Researcher: What surface does this nanobody cover on its target, an Arf-GAP domain-containing protein?

The target sequence: MSATARRKQEEKHLKLVRELGSRPHNRQCFECEQRGPTYIDITVGSFVCTSCSGILRGLNPPHRVKSISMTTFTEQEIEFLQSHGNEALLQLSRVEEGLQAEAIQPVFTM

The starting nanobody: QVQLQESGGGLVQAGGSLRLSCAASGSDLSGYAMGWYRQAPGKQREFVAISFGRVIEIAGSVKGRFTISRDNAKNTVYLQMNSLEPEDTAVYYCNVKNATNEYWGQGTQVTVSA

Computed backbone of the complex, before any changes:
């Protein structure tokens, strides 16, 4: 892939990630609800704040997190994020609201 | 500074159940992961379960038998242990951490007799 083609693809992916981050539920950290997420938890497909990203990296097994503004995303990661995001994950949690609420499990173990 | 107090350990027959509790005091812990590790005699400390926000992770060796829950209003995390086996015999430690700090309880003994 030429340097020009690579740069154009990276620009496309950055635009898609920023568009996803602008959706209403993705404007708040999935874990703590602080406004203005700065990271994506690639393991589950959520948008999170800086401090929650640090904790997620330290879990067992650790989650993979990426900075929204400082990293590149693969086509597979973009497709994953398009089918996930905070709204979809919250709807899974809301089916089991209260004592029946289910935690979201990591999907990256492969 | 965070102080952790585990309770609920003891002696139980194989197939039985125990519920461990870990009460935390001294700080607001809403931004912390809370969980459990265990150490059997002669072995390294191993991960059991952790809860952080909406995420729960459980070690494969106890998945389906152990569950973790937490009550943020009480700063307390629980480990429900069902279908206990002699291999589950260990000291169970509460663990509370964020990106910069990590706290450990003193441990509570769980002994599962055949």
């Amino acid at each position: 892939m030429s340097a020009t083609a690579r740069r154009k693809q990276e620009e496309k992916h950055l635009k898609l990630v920023r568009e996803l981050g602008s959706r209403p539920h993705n404007r708040q950290c999935f874990e703590c609800e602080q406004r203005g997420p700065t990271y994506i938890d690639i393991t589950v497909g959520s948008f999170v704040c800086t401090s929650c990203s640090g904790i997620l990296r330290g879990l067992n097994p650790p989650h993979r997190v990426k900075s929204i503004s400082m990293t590149t995303f693969t086509e597979q990661e973009i497709e994953f994020l398009q089918s996930h995001g905070n709204e979809a994950l919250l709807q899974l949690s809301r089916v089991e609201e209260g004592l029946q609420a289910e935690a979201i499990q990591p999907v990256f173990t492969m | 500074q965070v102080q952790l107090q585990e309770s609920g350990g003891g002696l139980v027959q194989a197939g039985g159940s125990l519920r461990l509790s870990c009460a935390a005091s001294g700080s607001d812990l809403s931004g912390y992961a809370m969980g459990w590790y265990r150490q059997a005699p002669g072995k390294q400390r191993e991960f059991v379960a952790i809860s952080f926000g909406r995420v729960i992770e459980i070690a494969g060796s106890v998945k389906g038998r152990f569950t973790i829950s937490r009550d943020n209003a009480k700063n307390t995390v629980y480990l429900q242990m069902n279908s206990l086996e002699p291999e589950d015999t260990a000291v169970y430690y509460c663990n509370v951490k964020n990106a910069t700090n990590e706290y450990w309880g003193q441990g509570t003994q769980v002994t599962v007799s055949a």

Modeller: It covers a helix bearing target Cys52, Ile55 and Leu56, and loops carrying the acidic Glu31 and Glu33 and the stretch from Leu59 to His63. The binder's CDR2 loop makes most of the contacts, joined by CDR3 and the framework. All structures and binding effects here come from computation, not measurement.

Researcher: How does the first trial, binder Lys97 to Ile, compare with the start?

Modeller: It probably underperforms. Lys97, in CDR3, hydrogen-bonds to the backbone of target Gly58. An isoleucine side chain cannot do that, which may explain the loss, though the variant has no reliable pose. Lysine stays.

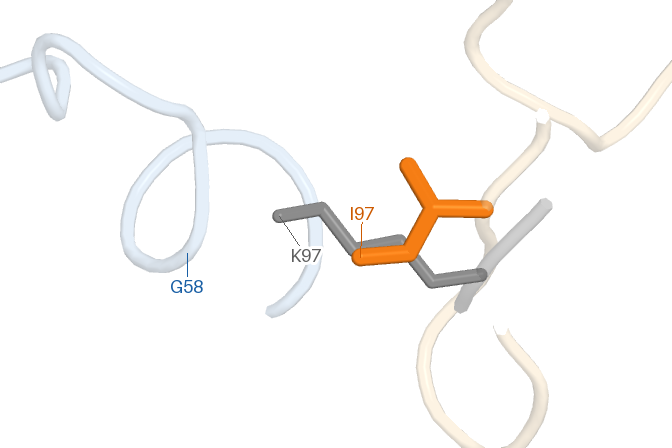
Binder Lys97 to Ile near target Gly58, with the old side chain gray, the new one orange and the target blue. Only one of the repeated predictions is pictured each time, with dashes for its possible hydrogen bonds; the text goes by what most predictions agree on, which may be fewer bonds.

Researcher: What's the likely effect of binder Val55 to Ile?

Modeller: Likely a gain in binding. In CDR2, valine rests against target His63, while isoleucine also reaches target Leu59. The extra carbon plausibly buries more nonpolar surface while keeping the branched shape. This becomes the working design.

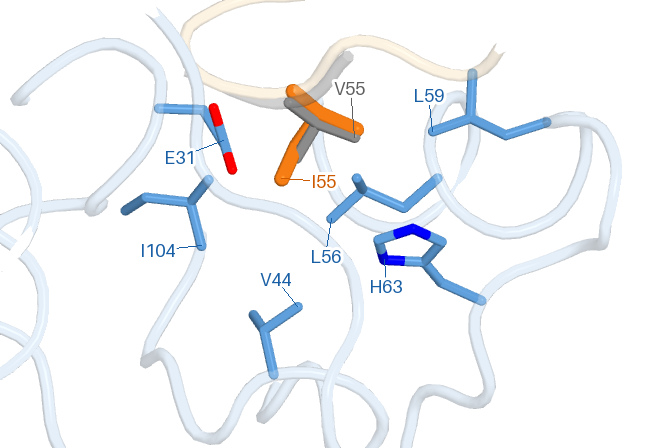
Binder Val55 to Ile, with target Leu59 and His63.

Researcher: Would binder Phe52 to Tyr bind less well than the working design?

Modeller: Yes, it is predicted to bind less well. This CDR2 ring sits among target Glu31, Cys52, Ile55 and Leu56. A hydroxyl may be costly to bury in that largely nonpolar spot, but the variant cannot be placed with confidence.

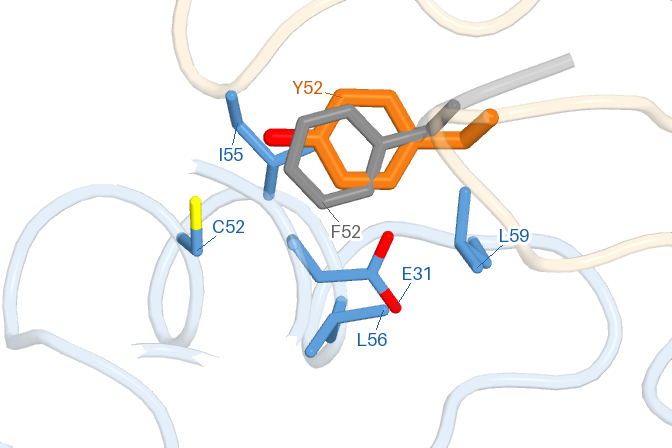
Binder Phe52 to Tyr, with target Cys52, Ile55 and Leu56.

Researcher: Does binding get worse or better with binder Glu57 to Gly?

Modeller: Much worse, most likely. Glu57, in CDR2, lies against target Leu59 and Asn60 and hydrogen-bonds to His63 and the Asn60 backbone. No dependable pose emerges for glycine, which presumably gives up those contacts and loosens the loop.

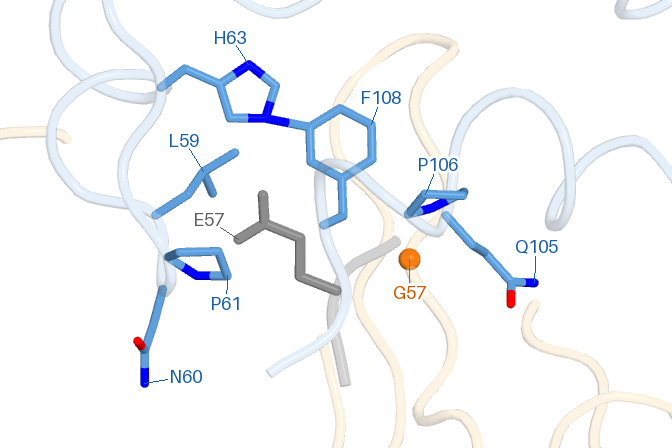
Binder Glu57 to Gly, with target Leu59, Asn60 and His63.

Researcher: Do binder Ile55 to Phe and Ala99 to Val together disrupt association?

Modeller: Yes, severe disruption is predicted. Binder Ile55 contacts target Leu59 and His63, and Ala99 in CDR3 lies against target Gly54. Both substitutions add bulk and could crowd the interface, but the pose is uncertain and neither can be blamed alone.

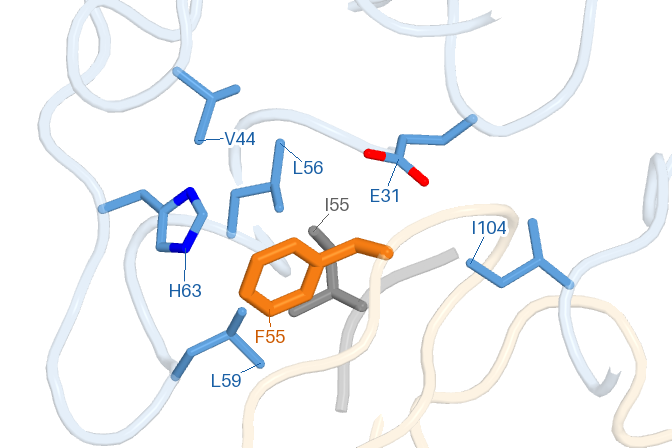
Binder Ile55 to Phe, with target Leu59 and His63.

Researcher: How does binder Phe52 to Arg compare with the working design?

Modeller: It probably underperforms by a wide margin. A flexible, charged chain replaces the ring beside target Ile55 and Leu56. With no trustworthy pose, I can only infer that nearby target Glu31 fails to compensate for lost nonpolar packing.

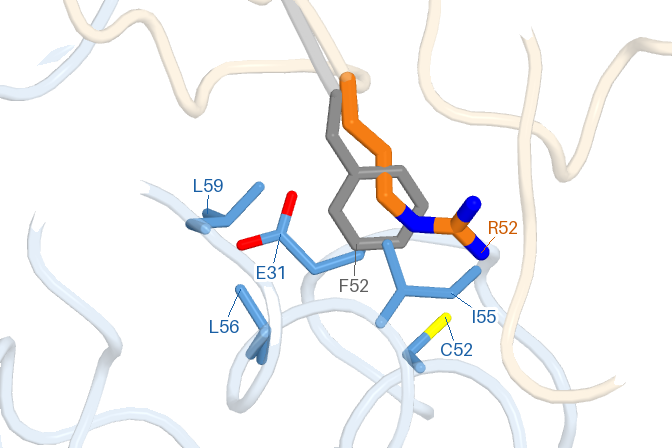
Binder Phe52 to Arg, laid onto the earlier pose, with target Glu31, Ile55 and Leu56.

Researcher: What should I expect from binder Arg54 to Val?

Modeller: Likely a large loss in binding. This CDR2 arginine lies along target Phe30 and Leu90, hydrogen-bonds to the Phe30 backbone, and bonds through its own backbone to target Glu31. Valine probably lacks the reach and the polar tip, though its placement is unresolved.

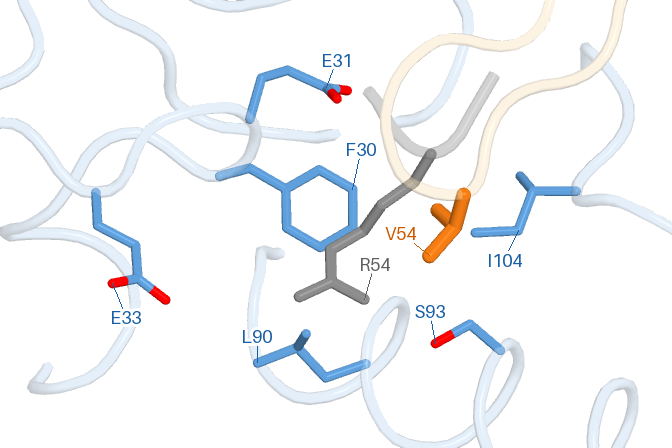
Binder Arg54 to Val, with target Phe30, Glu31 and Leu90.

Researcher: Would binder Gly31 to Asn bind less well?

Modeller: No, it is expected to bind better. Glycine, in CDR1, only grazes target Ile55, and asparagine also brushes target Cys32, Ser51 and Cys52. Such light contacts don't clearly explain the gain. Asn31 joins the working design.

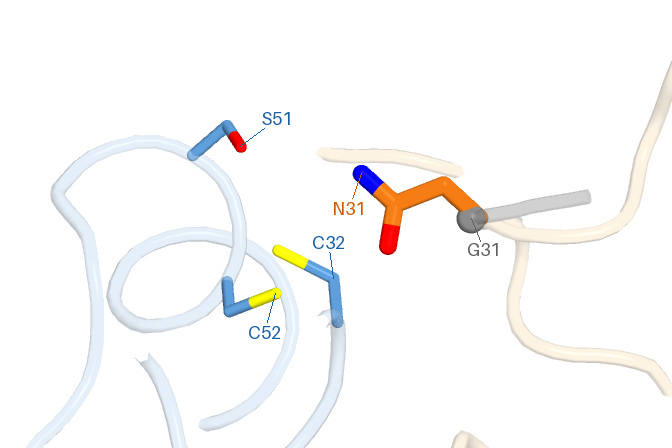
Binder Gly31 to Asn, with target Cys32, Ser51 and Cys52.

Researcher: Is binding worse or better with binder Ile55 to Ala?

Modeller: Far worse, most likely. The variant has no settled pose, but a lone methyl group seems too small to span target Leu59 and His63. That fits the earlier preference for isoleucine over valine.

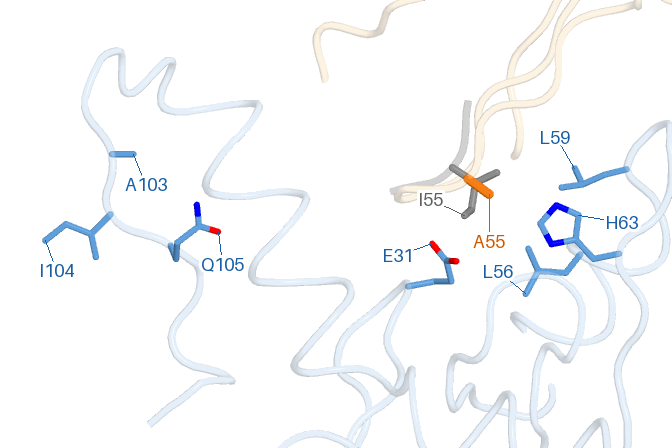
Binder Ile55 to Ala, with target Leu59 and His63.

Researcher: Does pairing binder Tyr32 to Trp with Glu57 to Gln disrupt association?

Modeller: No, association is predicted to be strongly promoted. Neither ring at CDR1 position 32 makes steady target contact. Gln57 keeps the hydrogen bonds to target His63 and the Asn60 backbone, adds one to the Pro61 backbone, and rests on Ala101 instead of Leu59. Its amide can donate hydrogen bonds, unlike charged glutamate, which may suit backbone carbonyls.

Elsewhere, binder Arg54 and Ile56 gain backbone-to-backbone bonds with target Leu99, which binder Ile55 now touches too. The trial doesn't separate the two substitutions, and both enter the working design.

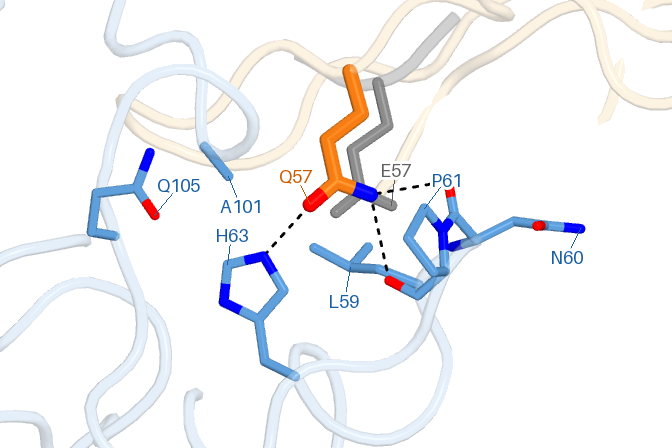
Binder Glu57 to Gln, with target Asn60, Pro61, His63 and Ala101.

Researcher: How does binder Ile55 to Leu compare with that design?

Modeller: It probably underperforms badly. Isoleucine nestles against target Val44, His63 and Leu99. Leucine keeps only His63 of these, and its backbone bonds to target Glu31. The pose shifts, and despite some new contacts, binder Ile50 loses target Leu59 and binder Arg54 loses target Leu99. Since the two side chains are the same size, the branch point seems to matter.

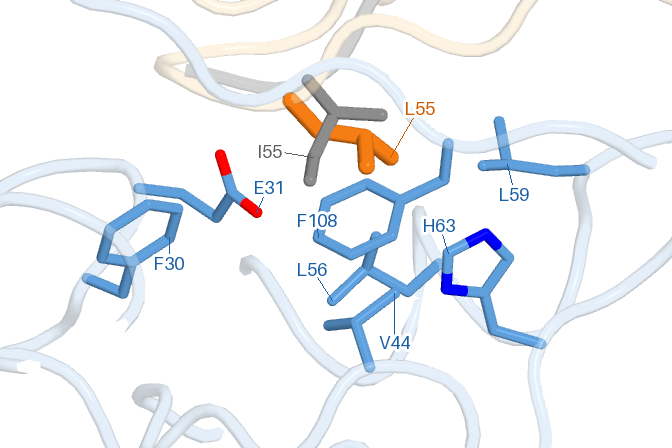
Binder Ile55 to Leu, with target Glu31, Val44 and His63.

Researcher: What's the likely effect of binder Phe52 to Tyr in this background?

Modeller: Likely a large loss in binding. Tyrosine keeps the contacts with target Glu31, Cys52, Ile55 and Leu56, and binder Gln57 gains one with target Leu59. The contacts don't explain the loss, though the cost of burying a hydroxyl might.

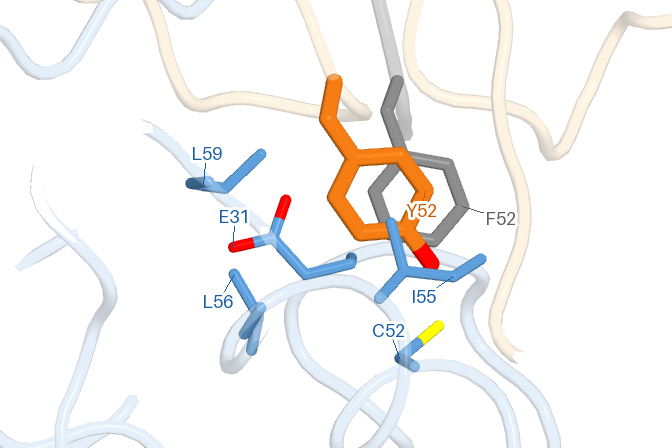
Binder Phe52 to Tyr, with target Glu31, Cys52, Ile55 and Leu56.

Researcher: Would binder Phe52 to Tyr plus Ile55 to Asn bind less well?

Modeller: Yes, far less well, as modelled. Tyrosine keeps the ring's partners, while Asn55 trades target Val44, His63 and Leu99 for Leu59 and a hydrogen bond to Glu31. The backbone bonds to target Leu99 vanish, as does binder Gln57's bond to target His63. Tyrosine alone already fares poorly, so asparagine's share is unclear.

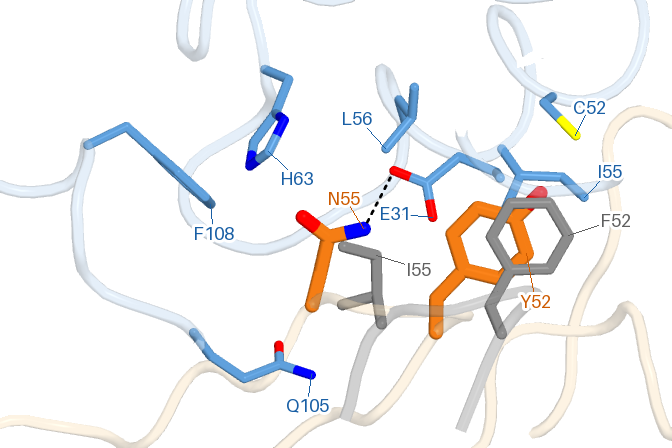
Binder Phe52 to Tyr and Ile55 to Asn, with target Glu31, Leu56 and His63.

Researcher: Does binder Ile56 to Leu make binding worse or better?

Modeller: Most likely neither. Both versions of this CDR2 residue touch target Gly98 and pair backbones with target Leu99. A main-chain bond plausibly depends little on side-chain branching. The working design keeps isoleucine.

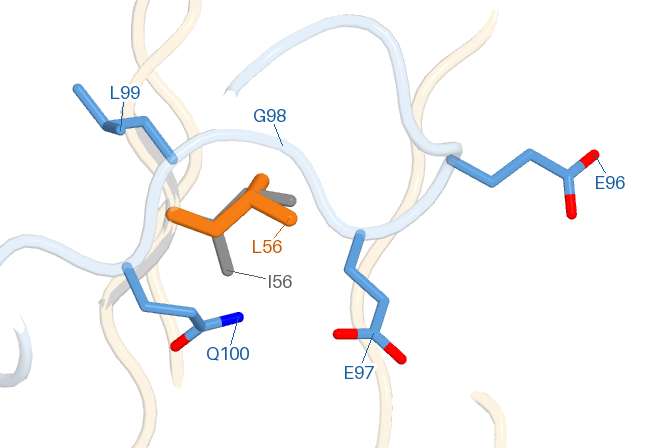
Binder Ile56 to Leu, with target Gly98 and Leu99.

Researcher: Does binder Arg54 to Ala disrupt association?

Modeller: Yes, it is predicted to be greatly disrupted. Besides contacting target Phe30, Glu31, Leu90 and Leu99, arginine here forms a salt bridge with Glu33. Alanine merely skims target Glu31 and Arg94. The binder shifts, and its Ile56 and Gln57 lose their bonds to target Leu99 and His63 respectively, suggesting that arginine positions the whole loop.

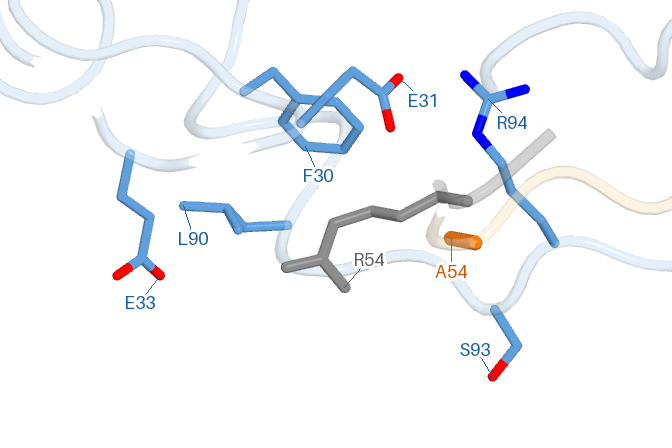
Binder Arg54 to Ala, with target Phe30, Glu31, Glu33 and Arg94.

Researcher: How does binder Arg54 to Pro fare against the working design?

Modeller: It probably falls far short. Proline has neither arginine's reach toward target Phe30 and Glu33 nor a backbone NH to donate, and it may bend the loop. That is inference, as no convincing pose appears.

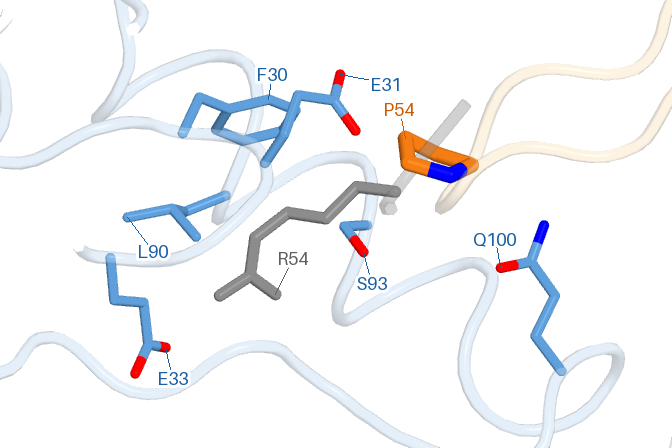
Binder Arg54 to Pro, with target Phe30, Glu31 and Glu33.

Researcher: What's the likely effect of binder Arg54 to His with Ile55 to Thr?

Modeller: Likely a steep loss in binding. Histidine still meets target Phe30, Glu31 and Leu90, but lacks the salt bridge and the bonds to the Phe30 and Leu99 backbones. Threonine swaps isoleucine's packing for a hydrogen bond to target Glu31. The pose moves, and binder Gln57 loses target His63 and Ala101. Either substitution could be responsible.

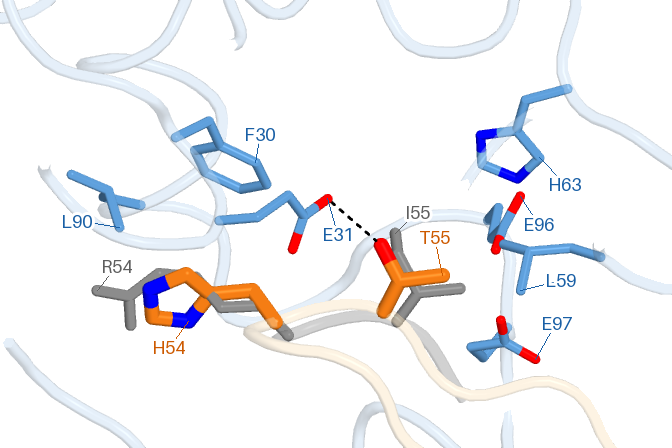
Binder Arg54 to His and Ile55 to Thr, with target Phe30, Glu31 and Leu90.

Researcher: Would binder Arg54 to Ser bind less well?

Modeller: Yes, much weaker binding is expected. Serine hydrogen-bonds to target Glu31 through both side chain and backbone but loses arginine's other partners. In the shifted pose, binder Ile55 and Ile56 lose target Leu99. Polarity apparently cannot replace length and charge.

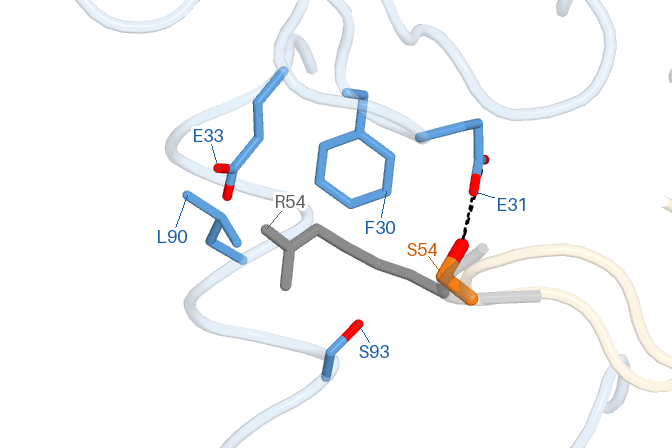
Binder Arg54 to Ser, with target Phe30, Glu31 and Glu33.

Researcher: Is binding worse or better with binder Phe52 to Val and Ile58 to Arg?

Modeller: Far worse, most likely. Valine offers less surface to target Cys52, Ile55 and Leu56, while arginine adds charge where CDR2's Ile58 lightly touches target Gln100 and Glu102. The pose is undetermined, and the two effects can't be separated.

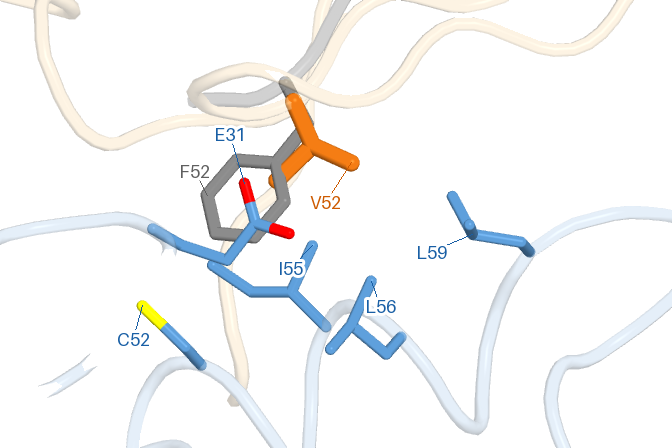
Binder Phe52 to Val, with target Cys52, Ile55 and Leu56.

Researcher: Which design comes out best overall?

Modeller: The one carrying Gly31 to Asn, Tyr32 to Trp, Val55 to Ile and Glu57 to Gln. It is predicted to bind far better than the start, with a confidently modelled interface.

Its sequence: QVQLQESGGGLVQAGGSLRLSCAASGSDLSNWAMGWYRQAPGKQREFVAISFGRIIQIAGSVKGRFTISRDNAKNTVYLQMNSLEPEDTAVYYCNVKNATNEYWGQGTQVTVSA

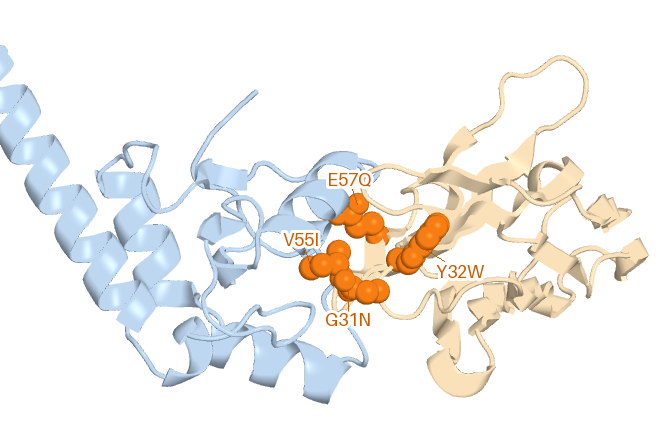
The final complex, with the target pale blue, the binder pale orange and side chains that differ from the start as orange spheres.

Researcher: What does this target want from a binder?

Modeller: The predictions favor an interface carried by CDR2. Binder Phe52 supplies a nonpolar ring for the target helix, and binder Arg54 a long, positive side chain for target Phe30, Leu90 and Glu33. Binder position 55 favors isoleucine's shape against target Val44, His63 and Leu99, and position 57 a hydrogen-bonding side chain, with glutamine favored when paired with Trp32.

Binder Asn31 helps for unclear reasons, Lys97 is preferred to isoleucine, and position 56 accepts leucine while keeping its backbone bond. The predictions argue against tyrosine or arginine at binder position 52, shorter residues at 54, alanine or even leucine at 55, and glycine at 57.